# Minibinder mutations against an Lcl C-terminal domain

A strand leucine, flanked by a glycine and an asparagine, marked the binding site on the target, an Lcl C-terminal domain-containing protein from Pseudoalteromonas. A 69-residue helical minibinder lay across this strand and the neighboring loops. Binding was never measured, and every structure and effect described here came from computational prediction.

Target sequence: MKLKLLYALATISLSFNIAAAQTCYDGADTTTPTDRFTINTDGTVSDTETGLMWQRCSYGQTYNTETKLCEGSTPSLTWQEALRGAKNDTTADYDDWQMPNIKELASILEHSCTEPSINEEVFFGTKLQNYWSNTSGVSTMSSAWVYQFDSGLNSLHAKTSNVYLRLVRYEE

Starting binder sequence: QRPLTPNEQKPKIVLKIRYLYRGIVTPEEFNELMNAAYDAVPPEELAGLSVEEGADKIEPVFAELYAKR

In silico complex, binder last:
Amino acid sequence: MKLKLLYALATISLSFNIAAAQTCYDGADTTTPTDRFTINTDGTVSDTETGLMWQRCSYGQTYNTETKLCEGSTPSLTWQEALRGAKNDTTADYDDWQMPNIKELASILEHSCTEPSINEEVFFGTKLQNYWSNTSGVSTMSSAWVYQFDSGLNSLHAKTSNVYLRLVRYEE
Amino acid sequence: QRPLTPNEQKPKIVLKIRYLYRGIVTPEEFNELMNAAYDAVPPEELAGLSVEEGADKIEPVFAELYAKR
Repeated sequence: MKLKLLYALATISLSFNIAAAQTCYDGADTTTPTDRFTINTDGTVSDTETGLMWQRCSYGQTYNTETKLCEGSTPSLTWQEALRGAKNDTTADYDDWQMPNIKELASILEHSCTEPSINEEVFFGTKLQNYWSNTSGVSTMSSAWVYQFDSGLNSLHAKTSNVYLRLVRYEE
Repeated sequence: QRPLTPNEQKPKIVLKIRYLYRGIVTPEEFNELMNAAYDAVPPEELAGLSVEEGADKIEPVFAELYAKR
């Protein structure tokens, strides 16, 4: 019976790293292994599985090519400010940056980890908070989908909310 | 170090339940069921609980919602 099997599964223990760091399951298959990505020298990341290119830093930060760190503050933005931010961004001399749709944003979640639910080797400094998608709610056009990178859950948020942003483009 | 708030507990509880249901539910189903489980459990019932105790409150609700689908 299904319920008895669920009780057996409930005894699985989590292994935790130190309290100030990301928590991941030991031995779980990762969904975003580091070798899936090419970390470019210009602050971009090429995802070989999806053909997407991501900015390594959250929107508002500047990638320092000498130190290989993201510098500066990361603003939270309204949905319309985030759309404008994507349109105006010229990181690495590209002019086709976009706010990701919800499926593109989901593609970089690391389901085996929390706090953050992302590969921190590739996307270090990801906020433990919501990130915008350009996917509006089907029956609530005043809202759009976000992913919260502390837990890896999605939800609808009013477009007037202040939410973080990571920019993406189609490589090729 | 102070006890975890419900918001600080939630990512750890979510990870634990995601692992338990890996390969059983799709990511989209997981998000729907987890959000519904948290909507069904009053936040005051989670206050002051350990991650394990909070998971013991949330996972049965998740399992019941899963069983009804």

Each step mutated the template, meaning the best binder up to that point, and was compared with it.

## 1. p.Arg18Asn

Binder Arg18, on helix 1, rested against target His111 and hydrogen-bonded to the backbone of target Ser151 and Gly152. With asparagine there, the design ranked worse. It could not be placed reliably, perhaps because asparagine was too short to reach that backbone.

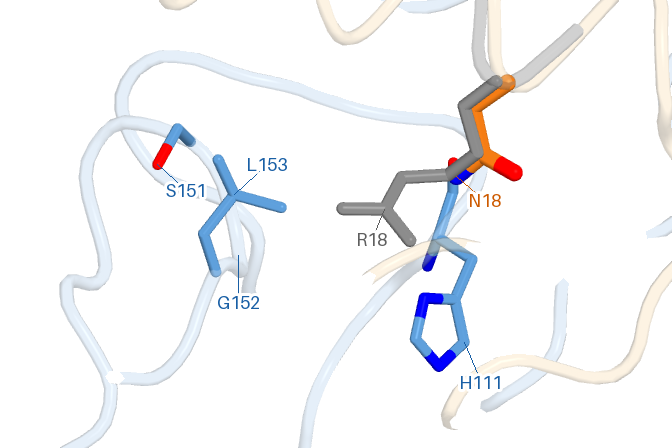
Binder p.Arg18Asn (old side chain gray, new one orange) with target His111, Ser151, Gly152 and Leu153 (blue). Throughout, dashed lines are the polar contacts of just the one model drawn; the text counts only contacts that most of the models share.

## 2. p.Tyr21Phe

Binder Tyr21, also on helix 1, had no consistent contact with the target. Removing its hydroxyl left the ranking essentially unchanged. Phenylalanine stayed out of the interface too, and the template kept tyrosine.

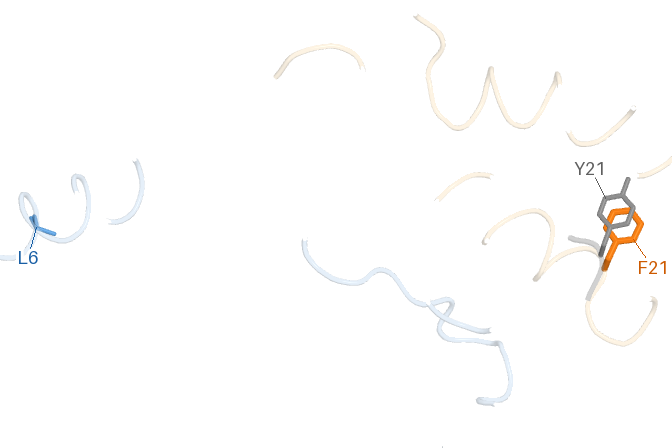
Binder p.Tyr21Phe with target Leu6.

## 3. p.Pro11His

On helix 1, binder Pro11 nestled against target Glu115, Asp150 and Ser151, and its backbone hydrogen-bonded to target Thr114. Histidine was predicted to destabilize the complex severely. No dependable binding mode emerged, suggesting that the space between these loops suited proline's compact ring better than a bulky imidazole.

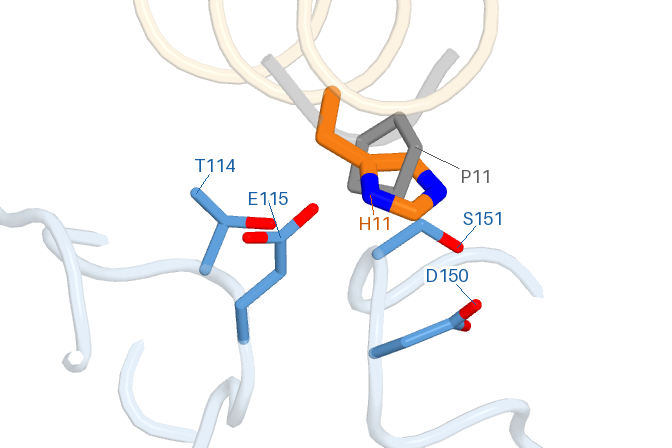
Binder p.Pro11His with target Thr114, Glu115, Asp150 and Ser151.

## 4. p.Asn31Asp

Binder Asn31 lay on helix 2, against target Leu153 and Asn154. The aspartate variant ranked better and became the template.

Asp31 kept both neighbors and added a hydrogen bond to target Tyr147. A carboxylate is a strong acceptor for a tyrosine hydroxyl, which probably explained the gain. Binder Asn35 also acquired a further hydrogen bond to target Asn154, while binder Arg18 lost its bond to the target's Ser151 backbone.

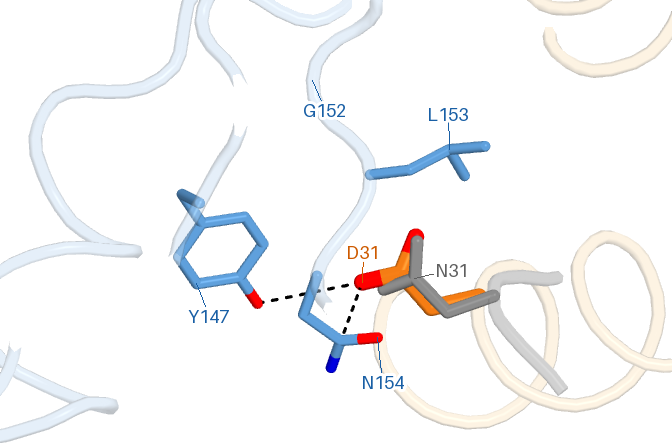
Binder p.Asn31Asp with target Tyr147, Gly152, Leu153 and Asn154.

## 5. p.Asp56Ala

Binder Asp56 sat on helix 3, without a lasting target contact. Alanine was expected to leave affinity about the same and was not retained. It formed no contact of its own, and binder Tyr19 slipped off target Ala28 at no evident cost.

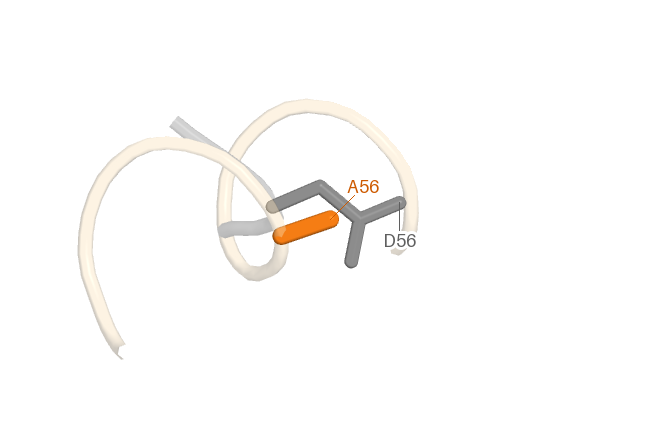
Close-up of binder p.Asp56Ala, with no target residue near enough to draw.

## 6. p.Arg18Asp, p.Asp31Thr and p.Met34Leu

Binder Arg18 touched target His111 and bonded to the Gly152 backbone. On helix 2, binder Asp31 bonded to target Tyr147 beside Leu153 and Asn154, and binder Met34 covered target Leu153. The triple mutant ranked far worse.

Its position on the target was uncertain. Aspartate lacked arginine's reach and hydrogen-bond donors, threonine removed the carboxylate, and leucine introduced a branch. Any of these could have contributed.

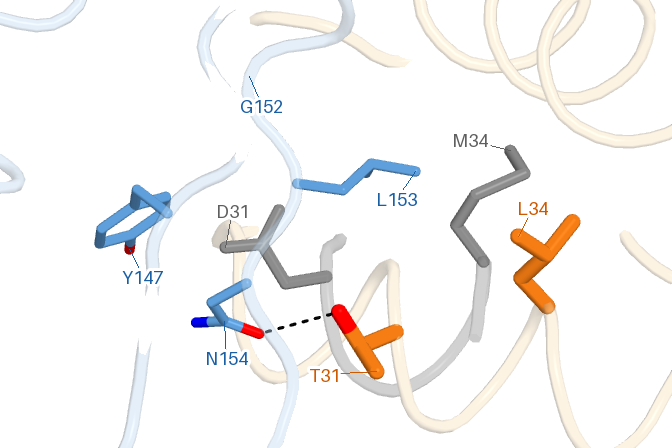
Binder p.Asp31Thr and p.Met34Leu with target Tyr147, Gly152, Leu153 and Asn154.

## 7. p.Glu8Arg, p.Lys16Ile and p.Tyr19His

Binder Glu8, in a loop, grazed target Glu115. On helix 1, binder Lys16 brushed target Tyr25, and binder Tyr19 leaned on target Tyr25 and Ala28. Together the mutations were predicted to stabilize the complex, and all three entered the template.

Arg8 and Ile16 remained marginal to the interface, His19 touched only target Tyr25, and binder Asp31 lost contact with target Leu153. These contacts did not explain the gain. Reversing the charge near target Glu115 may have helped, but no mutation was tested alone.

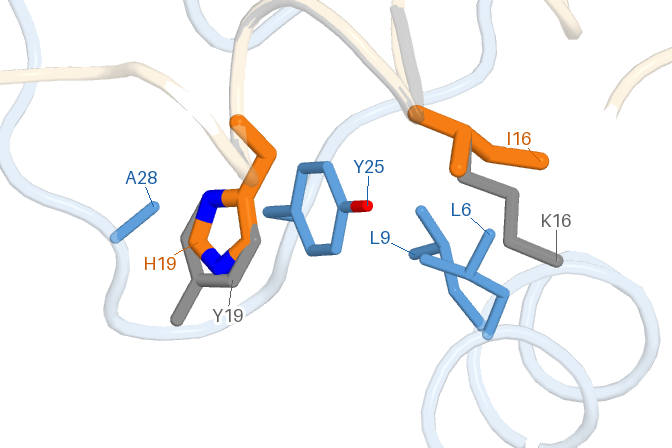
Binder p.Tyr19His and p.Lys16Ile with target Leu6, Leu9, Tyr25 and Ala28, the old binder overlaid on the new pose.

## 8. p.Asp56Ala

Binder Asp56, still free of regular target contacts, was changed to alanine in the updated template. The two designs ranked about level. Alanine again engaged nothing, and aspartate stayed.

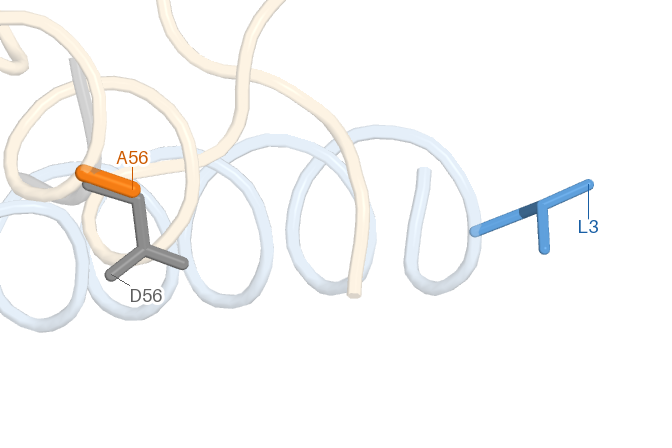
Binder p.Asp56Ala with target Leu3.

## 9. p.Asn35Pro

From helix 2, binder Asn35 hydrogen-bonded to both the backbone and the side chain of target Asn154. Proline was expected to reduce affinity sharply.

Pro35 only skimmed target Leu153 and Asn154, and binder Asp31 lost its contact with that asparagine. Proline has no amide side chain to make the bonds, and it may also have distorted the helix.

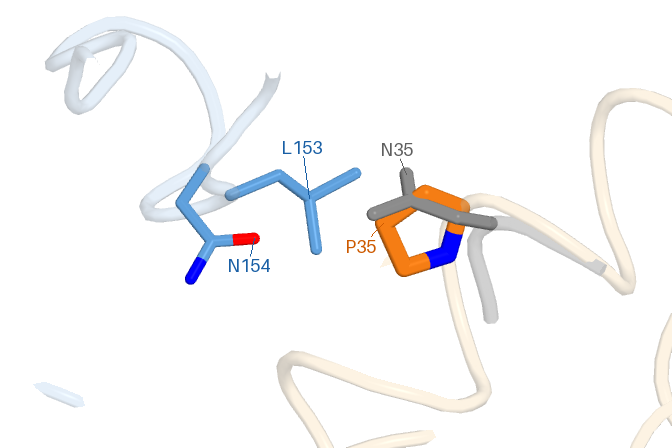
Binder p.Asn35Pro with target Leu153 and Asn154.

## 10. p.Lys12Arg, p.Val14Ala and p.Leu15Lys

On helix 1, binder Lys12 touched target Thr23 and formed a salt bridge with Glu115, while binder Val14 met target Ser151 and Leu153. Binder Leu15 was enclosed by target Thr23, Tyr25, Ser112, Cys113 and Thr114. A large destabilization of the complex was predicted for the combination.

The variant had no well-defined placement. Arginine preserved the charge, so burying a lysine in Leu15's place and trimming Val14 seemed likelier causes, though neither was isolated.

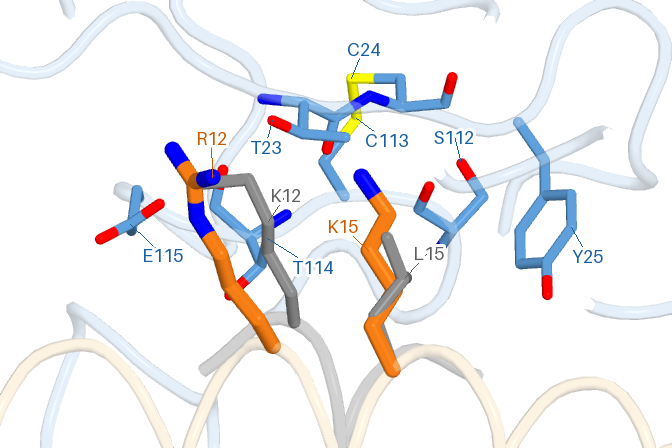
Binder p.Leu15Lys and p.Lys12Arg with target Thr23, Cys24, Tyr25 and Ser112 through Glu115, the variant overlaid on the template's pose.

## 11. p.Pro11Val, p.Pro27Lys and p.Asp56Ser

Binder Pro11 fitted among target Thr114, Glu115, Asp150 and Ser151. Binder Pro27, on helix 2, abutted target His111, and binder Asp56 lay outside the interface. This design ranked much worse.

How it would dock was left unresolved. Since position 56 had tolerated alanine, the loss of one or both prolines was the more plausible cause.

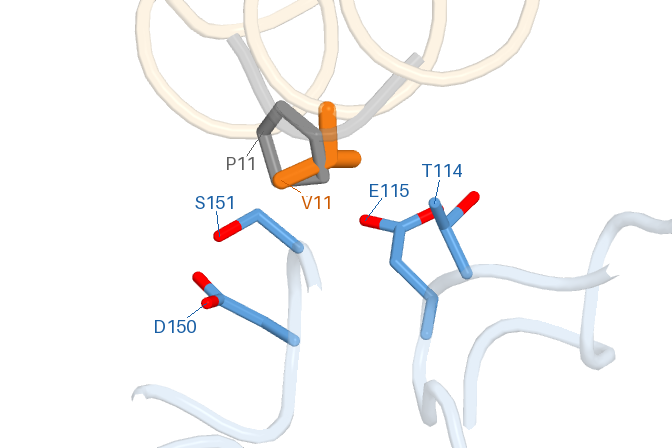
Binder p.Pro11Val with target Thr114, Glu115, Asp150 and Ser151.

## 12. p.Leu20Phe

Binder Leu20, on helix 1, made no persistent target contact. No appreciable change in affinity was expected with phenylalanine. The larger ring found no stable partner either, and the template kept leucine.

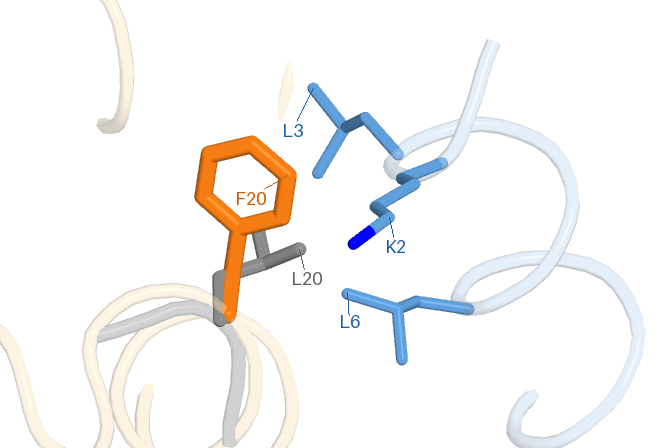
Binder p.Leu20Phe with target Lys2, Leu3 and Leu6.

## 13. p.Pro27Ala, p.Asn35Thr and p.Asp56Asn

Binder Pro27 contacted target His111, binder Asn35 bonded to target Asn154, and binder Asp56 had no regular partner. Replacing all three was predicted to destabilize the complex greatly.

No trustworthy pose resulted. Threonine may have been too short to reproduce the amide's bonds, and alanine offered target His111 less surface, but the effects could not be separated.

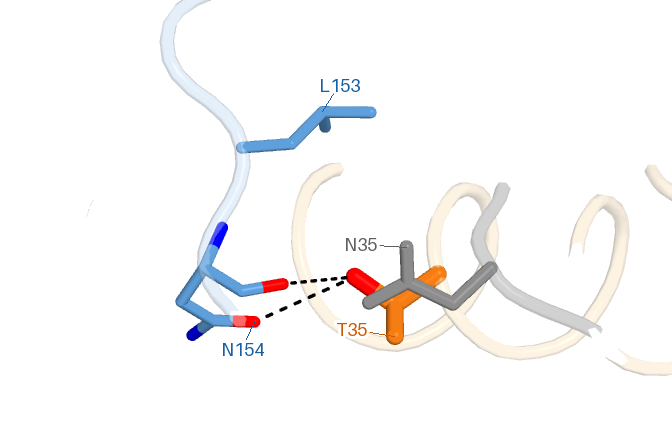
Binder p.Asn35Thr with target Leu153 and Asn154.

## 14. p.Met34Phe

Binder Met34 lay against target Leu153. Phenylalanine in its place ranked worse.

The ring still met target Leu153, and binder Asp31 regained contact with that leucine. However, Asp31 lost its hydrogen bond to target Tyr147, and binder Asn35 lost its bond to the target's Asn154 side chain. The rigid ring probably nudged helix 2 out of the alignment that flexible methionine allowed.

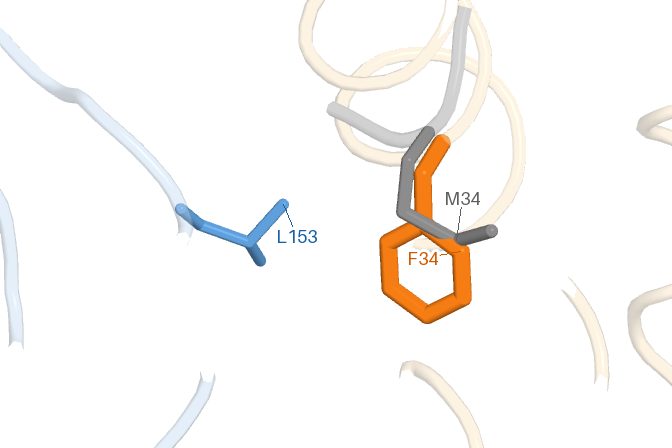
Binder p.Met34Phe with target Leu153.

## 15. p.Pro11Arg, p.Leu15Gly and p.His19Leu

Along helix 1, binder Pro11 sat by target Thr114, Glu115, Asp150 and Ser151. Binder Leu15 filled the space between target Thr23, Tyr25 and the Ser112–Thr114 loop, and binder His19 touched target Tyr25. The expected reduction in affinity from these mutations was large.

The binder's placement became unreliable. Glycine would leave a cavity and weaken the helix, while arginine may have been too large for the proline's niche despite the nearby acids. Their shares, and that of Leu19, were unknown.

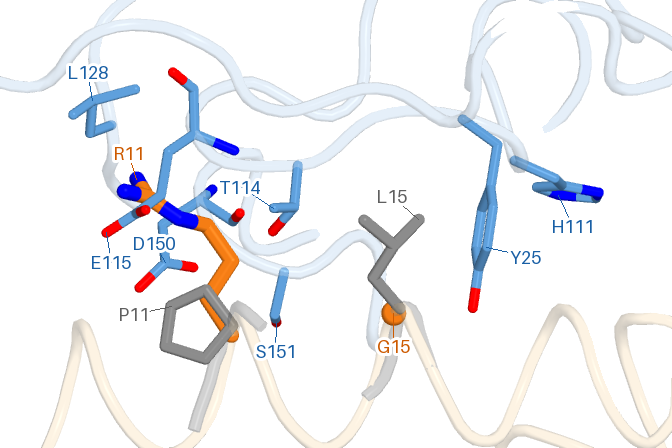
Binder p.Leu15Gly and p.Pro11Arg with target Tyr25, His111, Thr114, Glu115, Leu128, Asp150 and Ser151, the variant overlaid on the template's pose.

## 16. p.Lys12Tyr, p.His19Tyr and p.Asn35Asp

Binder Lys12 paired with target Glu115 beside Thr23, binder His19 touched target Tyr25, and binder Asn35 bonded to target Asn154. The variant ranked far worse than the template.

It lacked a convincing binding mode. Earlier templates had accommodated Tyr19, so suspicion fell more on the lost positive charge at 12 and on aspartate's inability to donate side-chain hydrogen bonds at 35.

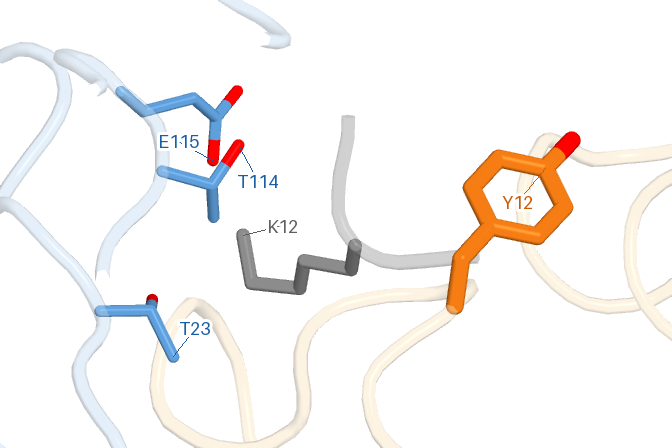
Binder p.Lys12Tyr with target Thr23, Thr114 and Glu115, the variant overlaid on the template's pose.

## 17. p.Arg8Ser, p.Lys12Thr and p.Arg18Val

Binder Arg8 lay at the fringe of target Glu115, binder Lys12 formed the salt bridge to it, and binder Arg18 reached target His111 and Gly152. Exchanging them for short, neutral residues was predicted to destabilize the complex heavily.

The prediction did not settle on a credible pose. The new side chains could supply neither the salt bridge nor the bond to target Gly152, a likely combined cause.

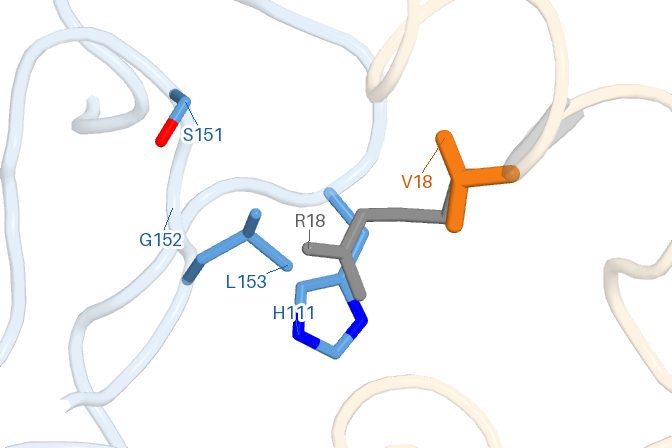
Binder p.Arg18Val with target His111, Ser151, Gly152 and Leu153, the variant overlaid on the template's pose.

## 18. p.Tyr66Arg

Binder Tyr66, near the end of helix 3, had no sustained contact with the target. Arginine ranked better and was carried forward. It formed no lasting contact either, so the interface offered no explanation, and any benefit was presumably indirect.

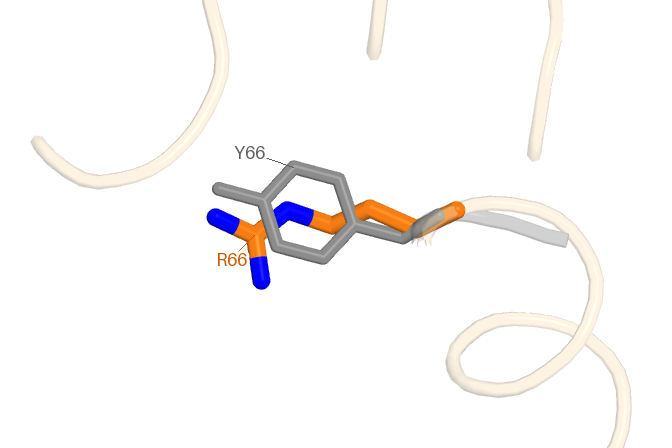
Close-up of binder p.Tyr66Arg, with no target residue near enough to draw.

## The best design and the target's preferences

The step 18 design was the best overall, carrying p.Glu8Arg, p.Lys16Ile, p.Tyr19His, p.Asn31Asp and p.Tyr66Arg. It ranked far better than the starting binder, and its interface was predicted with confidence.

Final binder sequence: QRPLTPNRQKPKIVLIIRHLYRGIVTPEEFDELMNAAYDAVPPEELAGLSVEEGADKIEPVFAELRAKR

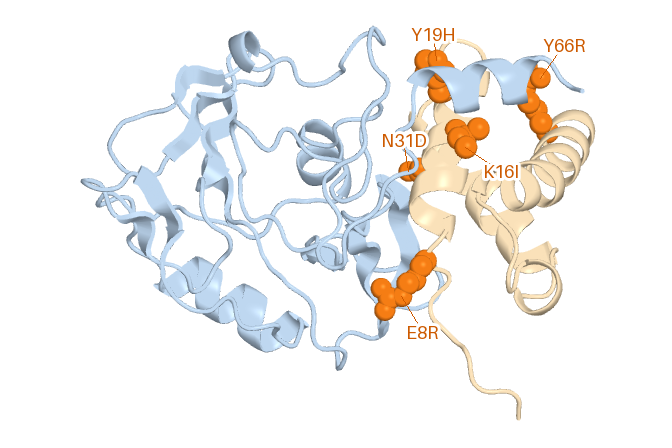
The final complex, with the target pale blue, the binder pale orange and side chains differing from the start as orange spheres.

On binder helix 1, the predictions favored compact Pro11 against the target's loops and long Arg18, whose donors reached the target's Gly152 backbone. They also appeared to favor a positive residue at 12 for target Glu115, aliphatic side chains at 14 and 15, and a ring at 19 beside target Tyr25, although these positions were only changed in combinations.

On binder helix 2, the predictions favored a carboxylate at 31 for target Tyr147, flexible methionine at 34 over target Leu153, and an amide at 35 for target Asn154. Binder Pro27 and Phe30 completed the surface against target His111 and Leu153, but neither was tested alone.

The predictions argued against bulk at binder positions 11 and 34, shortening at 18 and proline at 35, and less directly against a charge or a cavity at 15.